# Reading a Charged Groove: Antibody Swaps Against SdhE

This site poses a problem of mixed chemistry. The target, FAD assembly factor SdhE, is a small protein that helps attach the FAD cofactor to succinate dehydrogenase. The surface addressed here sets arginines and acids close to greasy and aromatic side chains, and it ends in a flexible tail that carries charges of both signs. A binder must pair each charge with its opposite, cover the oily patches, and avoid burying polar groups that find no partner.

All structures and outcomes here are computed, not measured: each verdict on binding is a prediction resting on a score for a modeled interface.

Target sequence (SdhE): MTGLILSSAELDPRRRRILFRCWHRGIREMDLILGQFAEAEIAQMDEATLDELERIMSEEDQDLVKYITGASPVPAHLQTPLFERIAACRPDFSPVTLEGLGRSE

Starting antibody, heavy chain then light chain: VH: QVQLVQSGAEVKKPGASVKVSCKASGYTFTDYYIHWVRQAPGQRLEWMGDIYALLGTTGYNQKFKGRVTITRDTSASTAYMELSSLRSEDTAVYYCARYRDYALDSWGQGTLVTVSS VL: DIVMTQSPLSLPVTPGEPASISCRSRQSLQDRFGLNYLAWYLQKPGQSPQLLIYKASNRASGVPDRFSGSGSGTDFTLKISRVEAEDVGVYYCFQTKQIPYTFGGGTKLEIK

The predicted pose of the binder on its target:
């Protein structure tokens, strides 16, 4: 049961815009990290969690990749339960996974 | 500004291998992909594969998987493409290009590889 | 592989006149959010390709505003409102919707 259940969980305009931005980072790895996370959880997020997700999304993607993979220490303003969950849901970046998950719907 | 400088032209015999380098400057190498694209004489551009410089993760055109290996050296800001088991139809100009914001926005000068039968 | 077809193959144009180049894909390049994974490149004689348009309609930095891109899904168009001598070369469309990424066959723009 992967992917969006569009007919049963149609999203409001704010959540739809956030989901769009999560899937359109411009870096395949970040699309997978943020897009898959948001796809699974955005319908259940309260407004405060959406605010924090938007704040996380305002970071440069190159920096987020470094924080998530451990190449740079996580700055204090991102040391939150939400960011920790995003980092923990990191997908497999093998070539097969990337080929299957590129710009797909 | 952003510059991708490739290694010089190569002449190879069938069955050999070639390794083309692409040295980046003017930006943070680890922030972006490097893609490899070739163009045989009189033919269209053909995408071969890419590498995300930070993670070293690769994507390949299945047509070339098994013969092409894309790597990078982050300390040298350099990407590499190695093509093995060369054939005469591999004669082409090989380009590297930086991928940013859904497009190849900066290209190397190209490297002519000639495979003489 | 997503097959990309360009027309015309050759396009002779009088300087100052408009030009239009078509690119068609056999599969949609649009995702469920409406983004089109289509770019246009110009390869001038003896040079490396250069980016003109990305995401179907966005001009790259430094590209003159006489270049515009339009279309969605499977049908895309590059227009040049007033062709100049420096515009000669081969134009390629390129999709990044699905690996392997693929180019169109090219359209050679010439001054007649």
């Amino acid at each position: 049961m992967t992917g969006l259940i569009l007919s049963s969980a149609e999203l409001d305009p704010r959540r739809r815009r956030i989901l769009f931005r999560c899937w359109h980072r411009g870096i395949r790895e970040m699309d997978l990290i943020l897009g898959q996370f948001a796809e699974a959880e955005i319908a259940q997020m309260d407004e405060a969690t959406l605010d924090e997700l938007e704040r996380i999304m305002s970071e440069e993607d190159q920096d987020l990749v470094k924080y998530i993979t451990g190449a740079s220490p996580v700055p204090a303003h991102l040391q939150t339960p939400l960011f920790e969950r995003i980092a923990a849901c990191r997908p497999d970046f093998s070539p097969v996974t990337l080929e299957g998950l590129g710009r797909s719907e | 500004q952003v510059q991708l400088v490739q290694s010089g032209a190569e002449v190879k015999k069938p069955g050999a291998s070639v390794k083309v380098s692409c040295k980046a400057s003017g930006y943070t190498f680890t922030d972006y992909y490097i893609h490899w694209v070739r163009q045989a004489p009189g033919q269209r551009l053909e995408w071969m594969g890419d590498i995300y410089a930070l993670l070293g993760t690769t994507g390949y055109n299945q047509k070339f998987k098994g013969r092409v290996t894309i790597t990078r050296d982050t300390s040298a800001s350099t990407a590499y493409m190695e093509l093995s088991s060369l054939r005469s139809e591999d004669t082409a100009v090989y380009y590297c290009a930086r991928y940013r914001d859904y497009a190849l926005d900066s290209w190397g000068q190209g490297t002519l590889v000639t495979v003489s039968s | 592989d997503i097959v990309m077809t360009q027309s015309p193959l050759s396009l002779p144009v009088t300087p100052g006149e408009p030009a239009s180049i078509s690119c068609r894909s056999r599969q949609s390049l649009q995702d469920r959010f409406g983004l089109n994974y289509l770019a246009w490149y110009l390869q001038k004689p003896g040079q490396s390709p250069q980016l003109l348009i990305y995401k179907a309609s966005n001009r790259a930095s430094g590209v003159p505003d006489r270049f515009s891109g339009s279309g969605s899904g499977t049908d895309f168009t590059l227009k040049i409102s007033r062709v100049e001598a420096e515009d000669v070369g081969v134009y390629y469309c390129f999709q990044t919707k699905q690996i392997p990424y693929t180019f169109g066959g090219g359209t050679k723009l010439e001054i007649k």

Residues are numbered sequentially along each chain, not by an antibody numbering scheme.

In the starting model, heavy D50 forms a salt bridge with target R28, while heavy Y33 and T57 hydrogen-bond to target E29. Heavy L54 and L55 cover target V65. On the other side, light F33 sits among target L19, F20, W23 and H24, light R32 pairs with target E39, and light T96 and K97 hold target R103 through their backbones. This design is the first template. Each variant is compared with the current template and replaces it only if it scores better.

## 1. Heavy Y99E

Q: Heavy Y99, in CDR-H3, makes only slight contact with target G26 and R103. What does a swap to glutamate do?

A: Predicted binding is far stronger, and the variant becomes the template. E99 now forms a salt bridge with target R103, and light Y101 gains a hydrogen bond to the same arginine. The likely reason is charge: an acid suits an arginine that the tyrosine was hardly using.

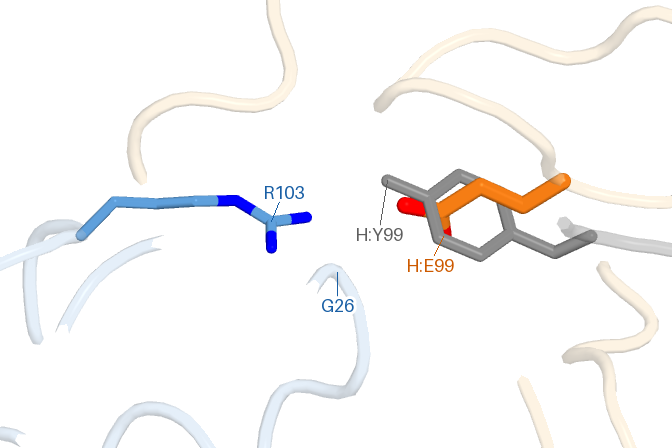
Close-up of heavy Y99E near target G26 and R103, with the old side chain gray, the new one orange and the target blue. In every panel, a dashed line is a polar contact in that particular model; only those that persist from model to model count as bonds in the text.

## 2. Light L35N/Y101I

Q: Light L35, in CDR-L1, packs against target H24. Light Y101, in CDR-L3, hydrogen-bonds to target R28 and R103. What if the first becomes asparagine and the second isoleucine?

A: The pair is far inferior by the score, so the template stays. The model gives no reliable placement for the variant, and new contacts cannot be read. One swap puts a polar group where a greasy one sat, and the other removes a hydroxyl that served two arginines. Either could plausibly hurt, but the test cannot separate them.

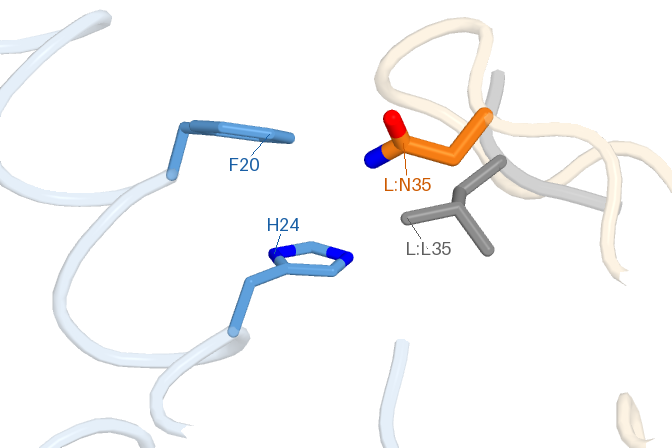
Close-up of light L35N, with target F20 and H24 drawn.

## 3. Heavy Y102W

Q: Heavy Y102, in CDR-H3, lies against target G26 and R103. Does a larger aromatic, tryptophan, suit the spot?

A: This swap is predicted to weaken binding, and the template is kept. W102 still covers G26 and R103 and also reaches target H24, while heavy Q62 gains a hydrogen bond to target E99. The contacts therefore do not explain the drop; the bulk of the larger ring may carry a cost they do not show.

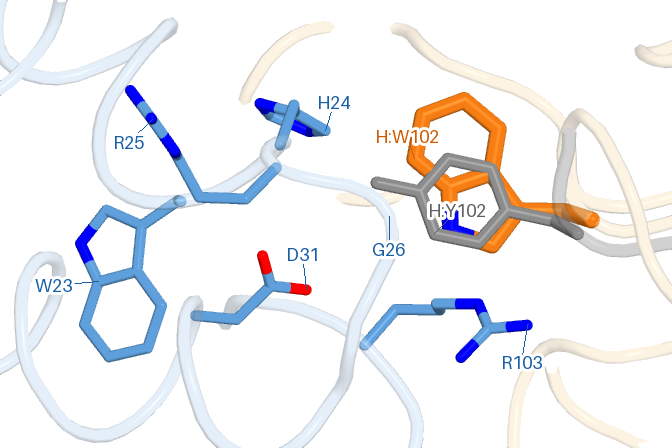
Close-up of heavy Y102W, with target W23, H24, R25, G26, D31 and R103 drawn.

## 4. Heavy D50L/T57V

Q: Two CDR-H2 residues change together. Heavy D50 holds target R28 in a salt bridge; heavy T57 hydrogen-bonds to target E29 and packs on F93. What follows when they become leucine and valine?

A: Predicted binding is far weaker, and the template does not move. L50 scarcely meets R28, and V57 keeps F93 but loses the bond to E29. Contacts also vanish elsewhere, including light K97's salt bridge with target E105. Greasy side chains cannot answer the charges on R28 and E29, a likely reason, though the two swaps' shares are unknown.

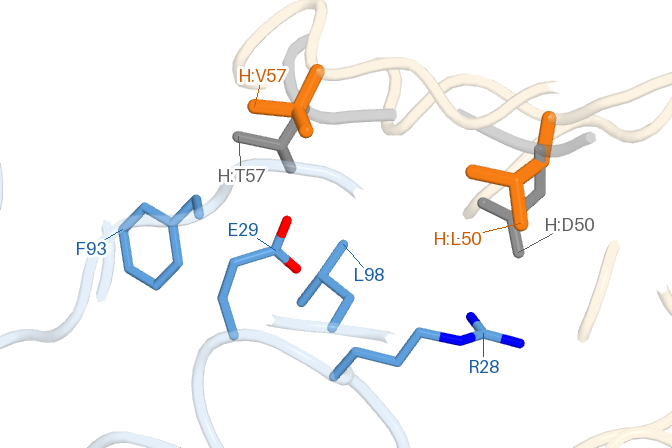
Close-up of heavy D50L and T57V, with target R28, E29, F93 and L98 drawn.

## 5. Heavy G59L

Q: Heavy G59, in CDR-H2, has no side chain and only brushes target R28. Can leucine make use of the space?

A: The score is essentially unchanged, so the template remains. L59 does find new neighbors in target R28, P95, L98 and E99. Meanwhile, the backbone pairing between light K97 and target R103 disappears. The gain and the loss may roughly cancel.

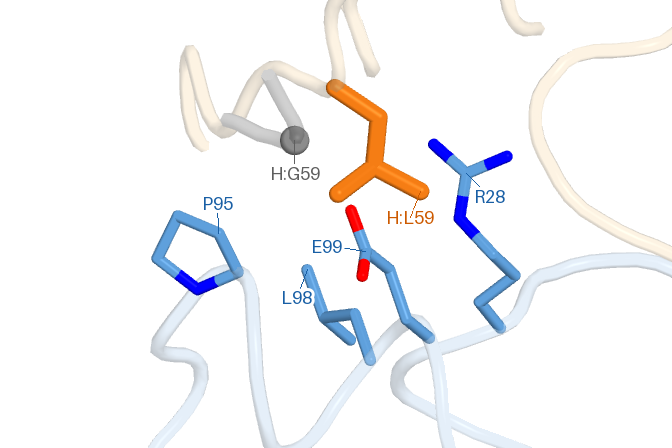
Close-up of heavy G59L, with target R28, P95, L98 and E99 drawn.

## 6. Light R32Y

Q: Light R32, in CDR-L1, forms a salt bridge with target E39, and its side chain hydrogen-bonds to the backbone of target S104. What if it is tyrosine instead?

A: The variant is far inferior by the score and is set aside. Y32 turns to other partners, packing on target L4 and S8 and hydrogen-bonding to S8 and R16. Light I99 also loses its contact with target E99. The new bonds apparently do not repay the lost charge pair with E39.

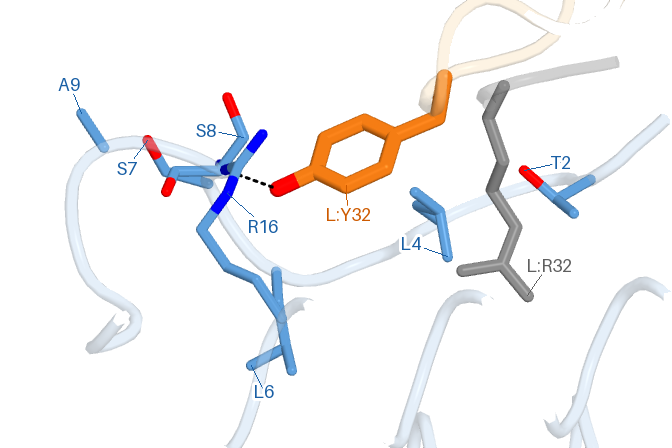
Close-up of light R32Y, with target T2, L4, L6, S7, S8, A9 and R16 drawn.

## 7. Heavy D31N/Y33H with light Q98A

Q: Heavy D31, in CDR-H1, just grazes target Q62. Heavy Y33, in the same loop, packs on target I27 and R28 and hydrogen-bonds to E29 and to the backbone of R28. Light Q98, in CDR-L3, rests on target G100. What do asparagine, histidine and alanine do in their places?

A: Together they are predicted to strengthen binding, and the triple variant becomes the template. N31 packs more fully on Q62. H33 keeps R28 and the bond to E29 but gives up the bond to R28's backbone, while A98 touches the tail only lightly. Histidine is smaller than tyrosine yet still polar, which may suit E29, but no single swap can claim the gain.

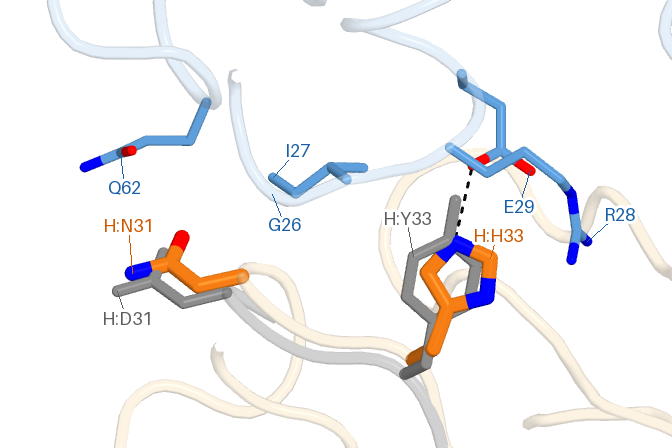
Close-up of heavy D31N and Y33H, with target G26, I27, R28, E29 and Q62 drawn.

## 8. Heavy D50P

Q: Heavy D50 still bridges to target R28. What does proline do there, with no other change?

A: Predicted binding is weaker, and the template holds. P50 has no lasting contact with the target. Heavy L55 picks up target F93, but heavy T57 no longer packs on E29, and heavy Q62 leaves E99. Losing the only acid paired with R28 is the likely cause.

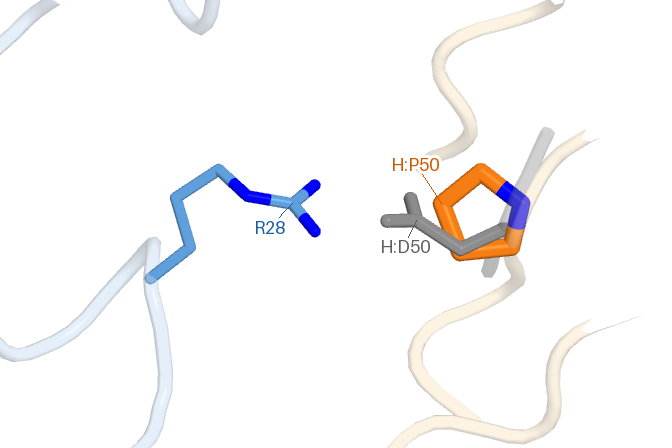
Close-up of heavy D50P beside target R28.

## 9. Heavy Y52V

Q: Heavy Y52, in CDR-H2, packs on target I27 and E29. Is a small greasy side chain, valine, enough?

A: By the score this variant is far inferior, and the template is retained. The model does not settle on a dependable pose, so V52's contacts cannot be described. Valine lacks both the breadth of the aromatic ring and its polar hydroxyl, and either loss may matter.

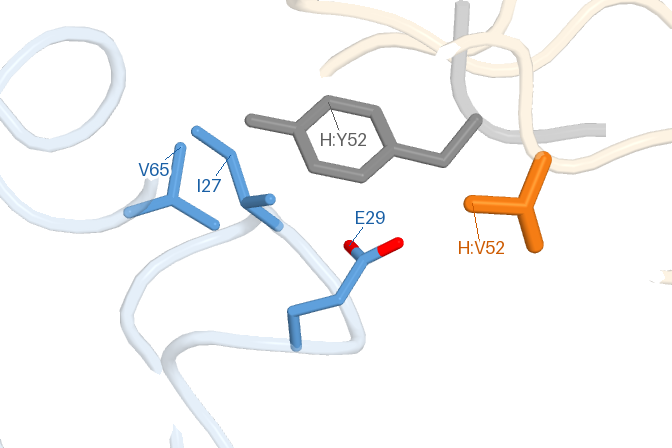
Close-up of heavy Y52V, with target I27, E29 and V65 drawn.

## 10. Heavy G59L with light R32M/F33L

Q: Heavy G59 again only skims target R28. Light R32 bridges to target E39, packs on E105 and bonds to R16 through its backbone. Light F33, also in CDR-L1, fills a pocket of target R16, L19, F20, W23 and H24. What if they become leucine, methionine and leucine?

A: The combination is predicted to weaken binding, and the template carries on. L59 packs on target R28, L98 and E99, and L33 still covers most of the pocket. M32, however, hardly meets the target, at L4 alone. An uncharged side chain cannot pair with E39, which may be the main cost, though the three swaps are not separated.

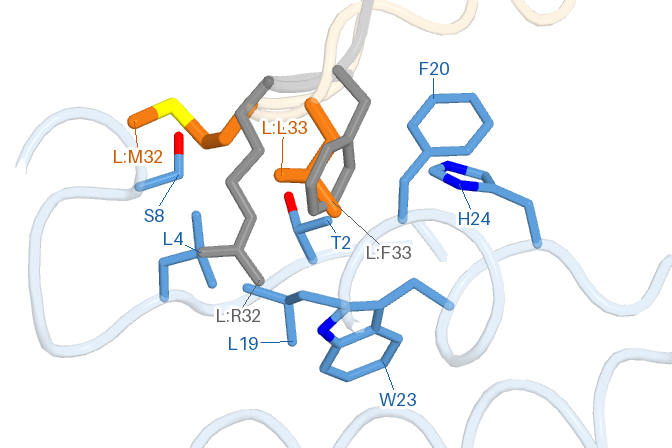
Close-up of light R32M and F33L, with target T2, L4, S8, L19, F20, W23 and H24 drawn.

## 11. Light A98V

Q: Light A98, in CDR-L3, lightly touches target G100, L101 and G102. Does the slightly larger valine change matters?

A: Hardly at all: predicted binding is about level, and the template is unchanged. V98 packs on G100. A little more greasy surface against a glycine seems to be worth little here.

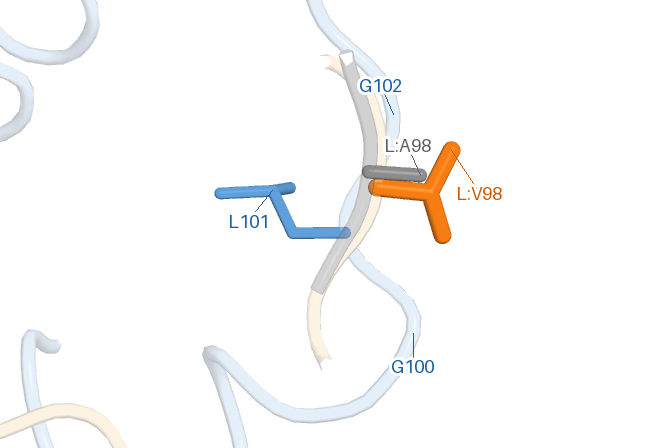
Close-up of light A98V, with target G100, L101 and G102 drawn.

## 12. Heavy Y102F with light Y37F

Q: Two tyrosines lose their hydroxyls. Heavy Y102 packs on target G26 and R103 and hydrogen-bonds to target D31 and the backbone of G26. Light Y37, in CDR-L1, hydrogen-bonds to target H24 and packs on R103. What does phenylalanine do at both?

A: The pair is superior by the score and becomes the template. F102 keeps G26 and R103 and adds H24; F37 keeps R103. The lost hydrogen bonds would suggest the opposite result, so perhaps burying those hydroxyls cost more than the bonds returned. Credit stays shared. One blemish appears: light D1 now lies near target E99, acid beside acid.

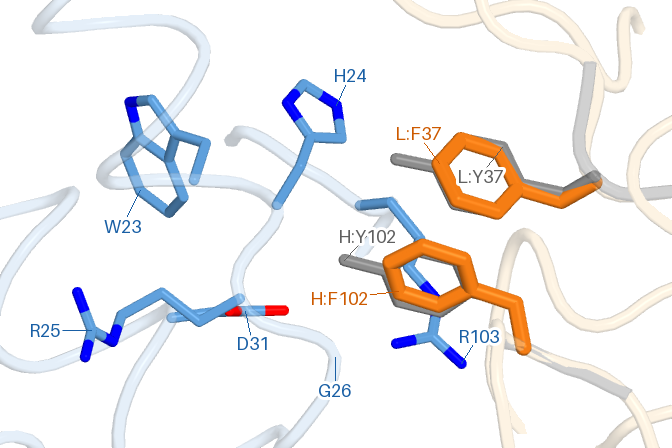
Close-up of heavy Y102F and light Y37F, with target W23, H24, R25, G26, D31 and R103 drawn.

## 13. Heavy H33R with light A98P

Q: Heavy H33 packs on target I27 and R28 and hydrogen-bonds to E29; light A98 only lightly touches the tail. What if they become arginine and proline?

A: Predicted binding is far weaker, so the template survives. R33 gains a salt bridge with E29 but sits close to R28, a like charge. P98 has no stable contact, and light D31 loses its bond to target S104. Repulsion from R28 may outweigh the new bridge, although the proline could share the blame.

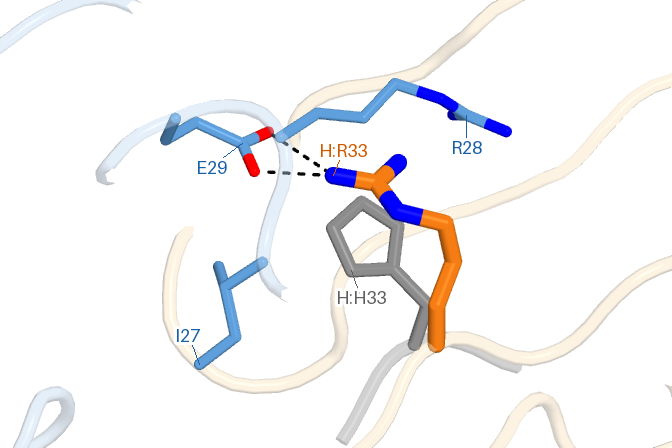
Close-up of heavy H33R, with target I27, R28 and E29 drawn.

## 14. Heavy Y52N

Q: Heavy Y52 packs on target I27 and E29. What does asparagine, small and polar, offer instead?

A: It is predicted to weaken binding greatly, and the template stays put. N52 packs on E29 and even hydrogen-bonds to it, but its contact with I27 is gone. Heavy L54 also loses target Q62, and T57 no longer packs on E29. A small polar group probably cannot replace the ring's cover over I27.

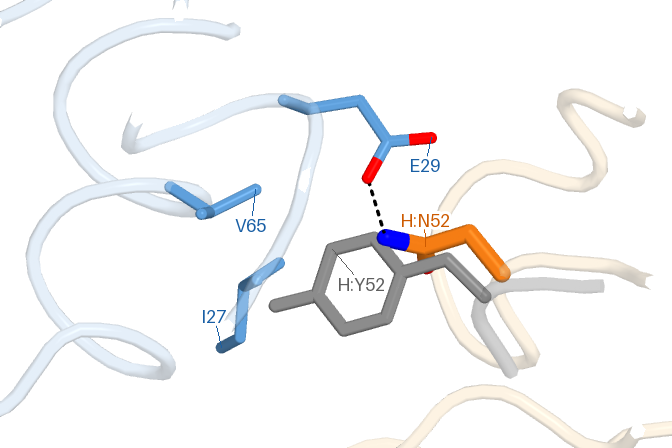
Close-up of heavy Y52N, with target I27, E29 and V65 drawn.

## 15. Heavy H33F with light D31S

Q: Heavy H33 holds target I27, R28 and E29. Light D31, in CDR-L1, hydrogen-bonds to target H24 and S104. How do phenylalanine and serine fare?

A: The variant is far inferior by the score, leaving the template in place. No trustworthy pose emerges, so its contacts are unknown. Phenylalanine cannot hydrogen-bond to E29 through its side chain, and serine lacks aspartate's charge; either change may contribute.

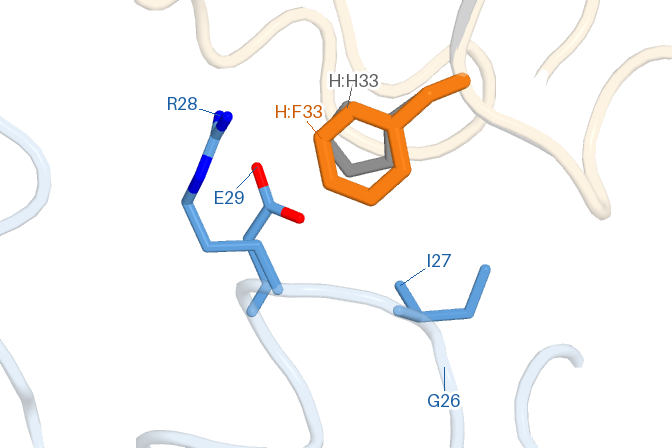
Close-up of heavy H33F laid onto the earlier design's pose, with target G26, I27, R28 and E29 drawn.

## 16. Heavy Y32L/H33M with light Y101N

Q: Heavy Y32, in CDR-H1, barely reaches target I27, while its neighbor H33 contacts I27, R28 and E29. Light Y101 hydrogen-bonds to target R28 and R103. What if they turn into leucine, methionine and asparagine?

A: Predicted binding is much weaker, and the template is not replaced. Again the model commits to no clear placement. Methionine cannot supply histidine's hydrogen bond to E29, a plausible part of the loss, but three swaps at once leave the cause open.

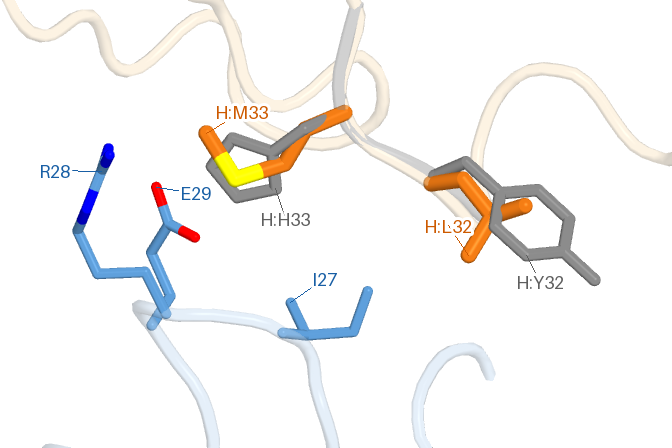
Close-up of heavy Y32L and H33M laid onto the earlier design's pose, with target I27, R28 and E29 drawn.

## 17. Heavy L54F

Q: Heavy L54, in CDR-H2, packs on target Q62 and V65. Does a bulkier greasy side chain, phenylalanine, serve as well?

A: No; this variant is far inferior by the score. F54 keeps V65 and meets K66 but leaves Q62, and light R32 loses its bond to the backbone of S104. The ring may be too large for the space, though these contacts only partly account for so large a drop.

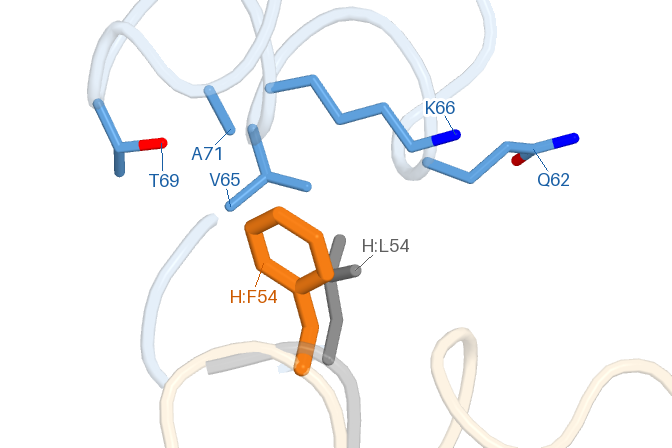
Close-up of heavy L54F, with target Q62, V65, K66, T69 and A71 drawn.

## The design that stands

The best design overall is the template set by heavy Y102F with light Y37F. It also carries heavy Y99E, D31N and Y33H and light Q98A, and its predicted binding is far stronger than the starting antibody's.

Final design, heavy chain then light chain: VH: QVQLVQSGAEVKKPGASVKVSCKASGYTFTNYHIHWVRQAPGQRLEWMGDIYALLGTTGYNQKFKGRVTITRDTSASTAYMELSSLRSEDTAVYYCARERDFALDSWGQGTLVTVSS VL: DIVMTQSPLSLPVTPGEPASISCRSRQSLQDRFGLNFLAWYLQKPGQSPQLLIYKASNRASGVPDRFSGSGSGTDFTLKISRVEAEDVGVYYCFQTKAIPYTFGGGTKLEIK

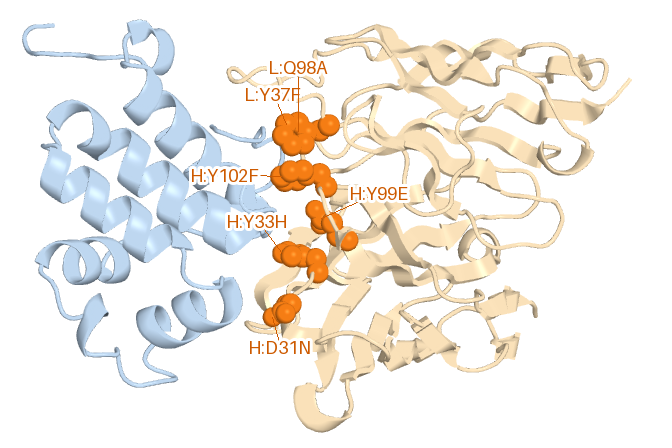
The whole final complex, target pale blue and binder pale orange, with side chains that differ from the start shown as orange spheres.

## What this target wants from a binder

The predictions favor acids facing the target's arginines. Heavy E99 answers R103, and heavy D50 answers R28; proline alone at position 50 scores worse, and leucine does so in company. Light position 32 wants the reverse, a positive arginine for E39: tyrosine alone is much worse, and methionine appears in a weaker combination.

Heavy 52 favors tyrosine, since neither valine nor asparagine holds up. Heavy 54 favors leucine over phenylalanine. At heavy 102, phenylalanine looks best and tryptophan too much, though phenylalanine was tried only alongside light Y37F. Heavy 33 seems to want a side chain that can bond to E29 without bringing a positive charge near R28; histidine fits, but every test there included other swaps. Light L35 and Y101 are best left alone for now, with the same caution.

Heavy 59 and light 98 look forgiving: leucine at the first and valine at the second change little, so added contact there earns little. Avoid removing a charge that already has its partner, placing like charges together, or judging a swap by new contacts alone. The closeness of light D1 to target E99 remains an untested place to look next.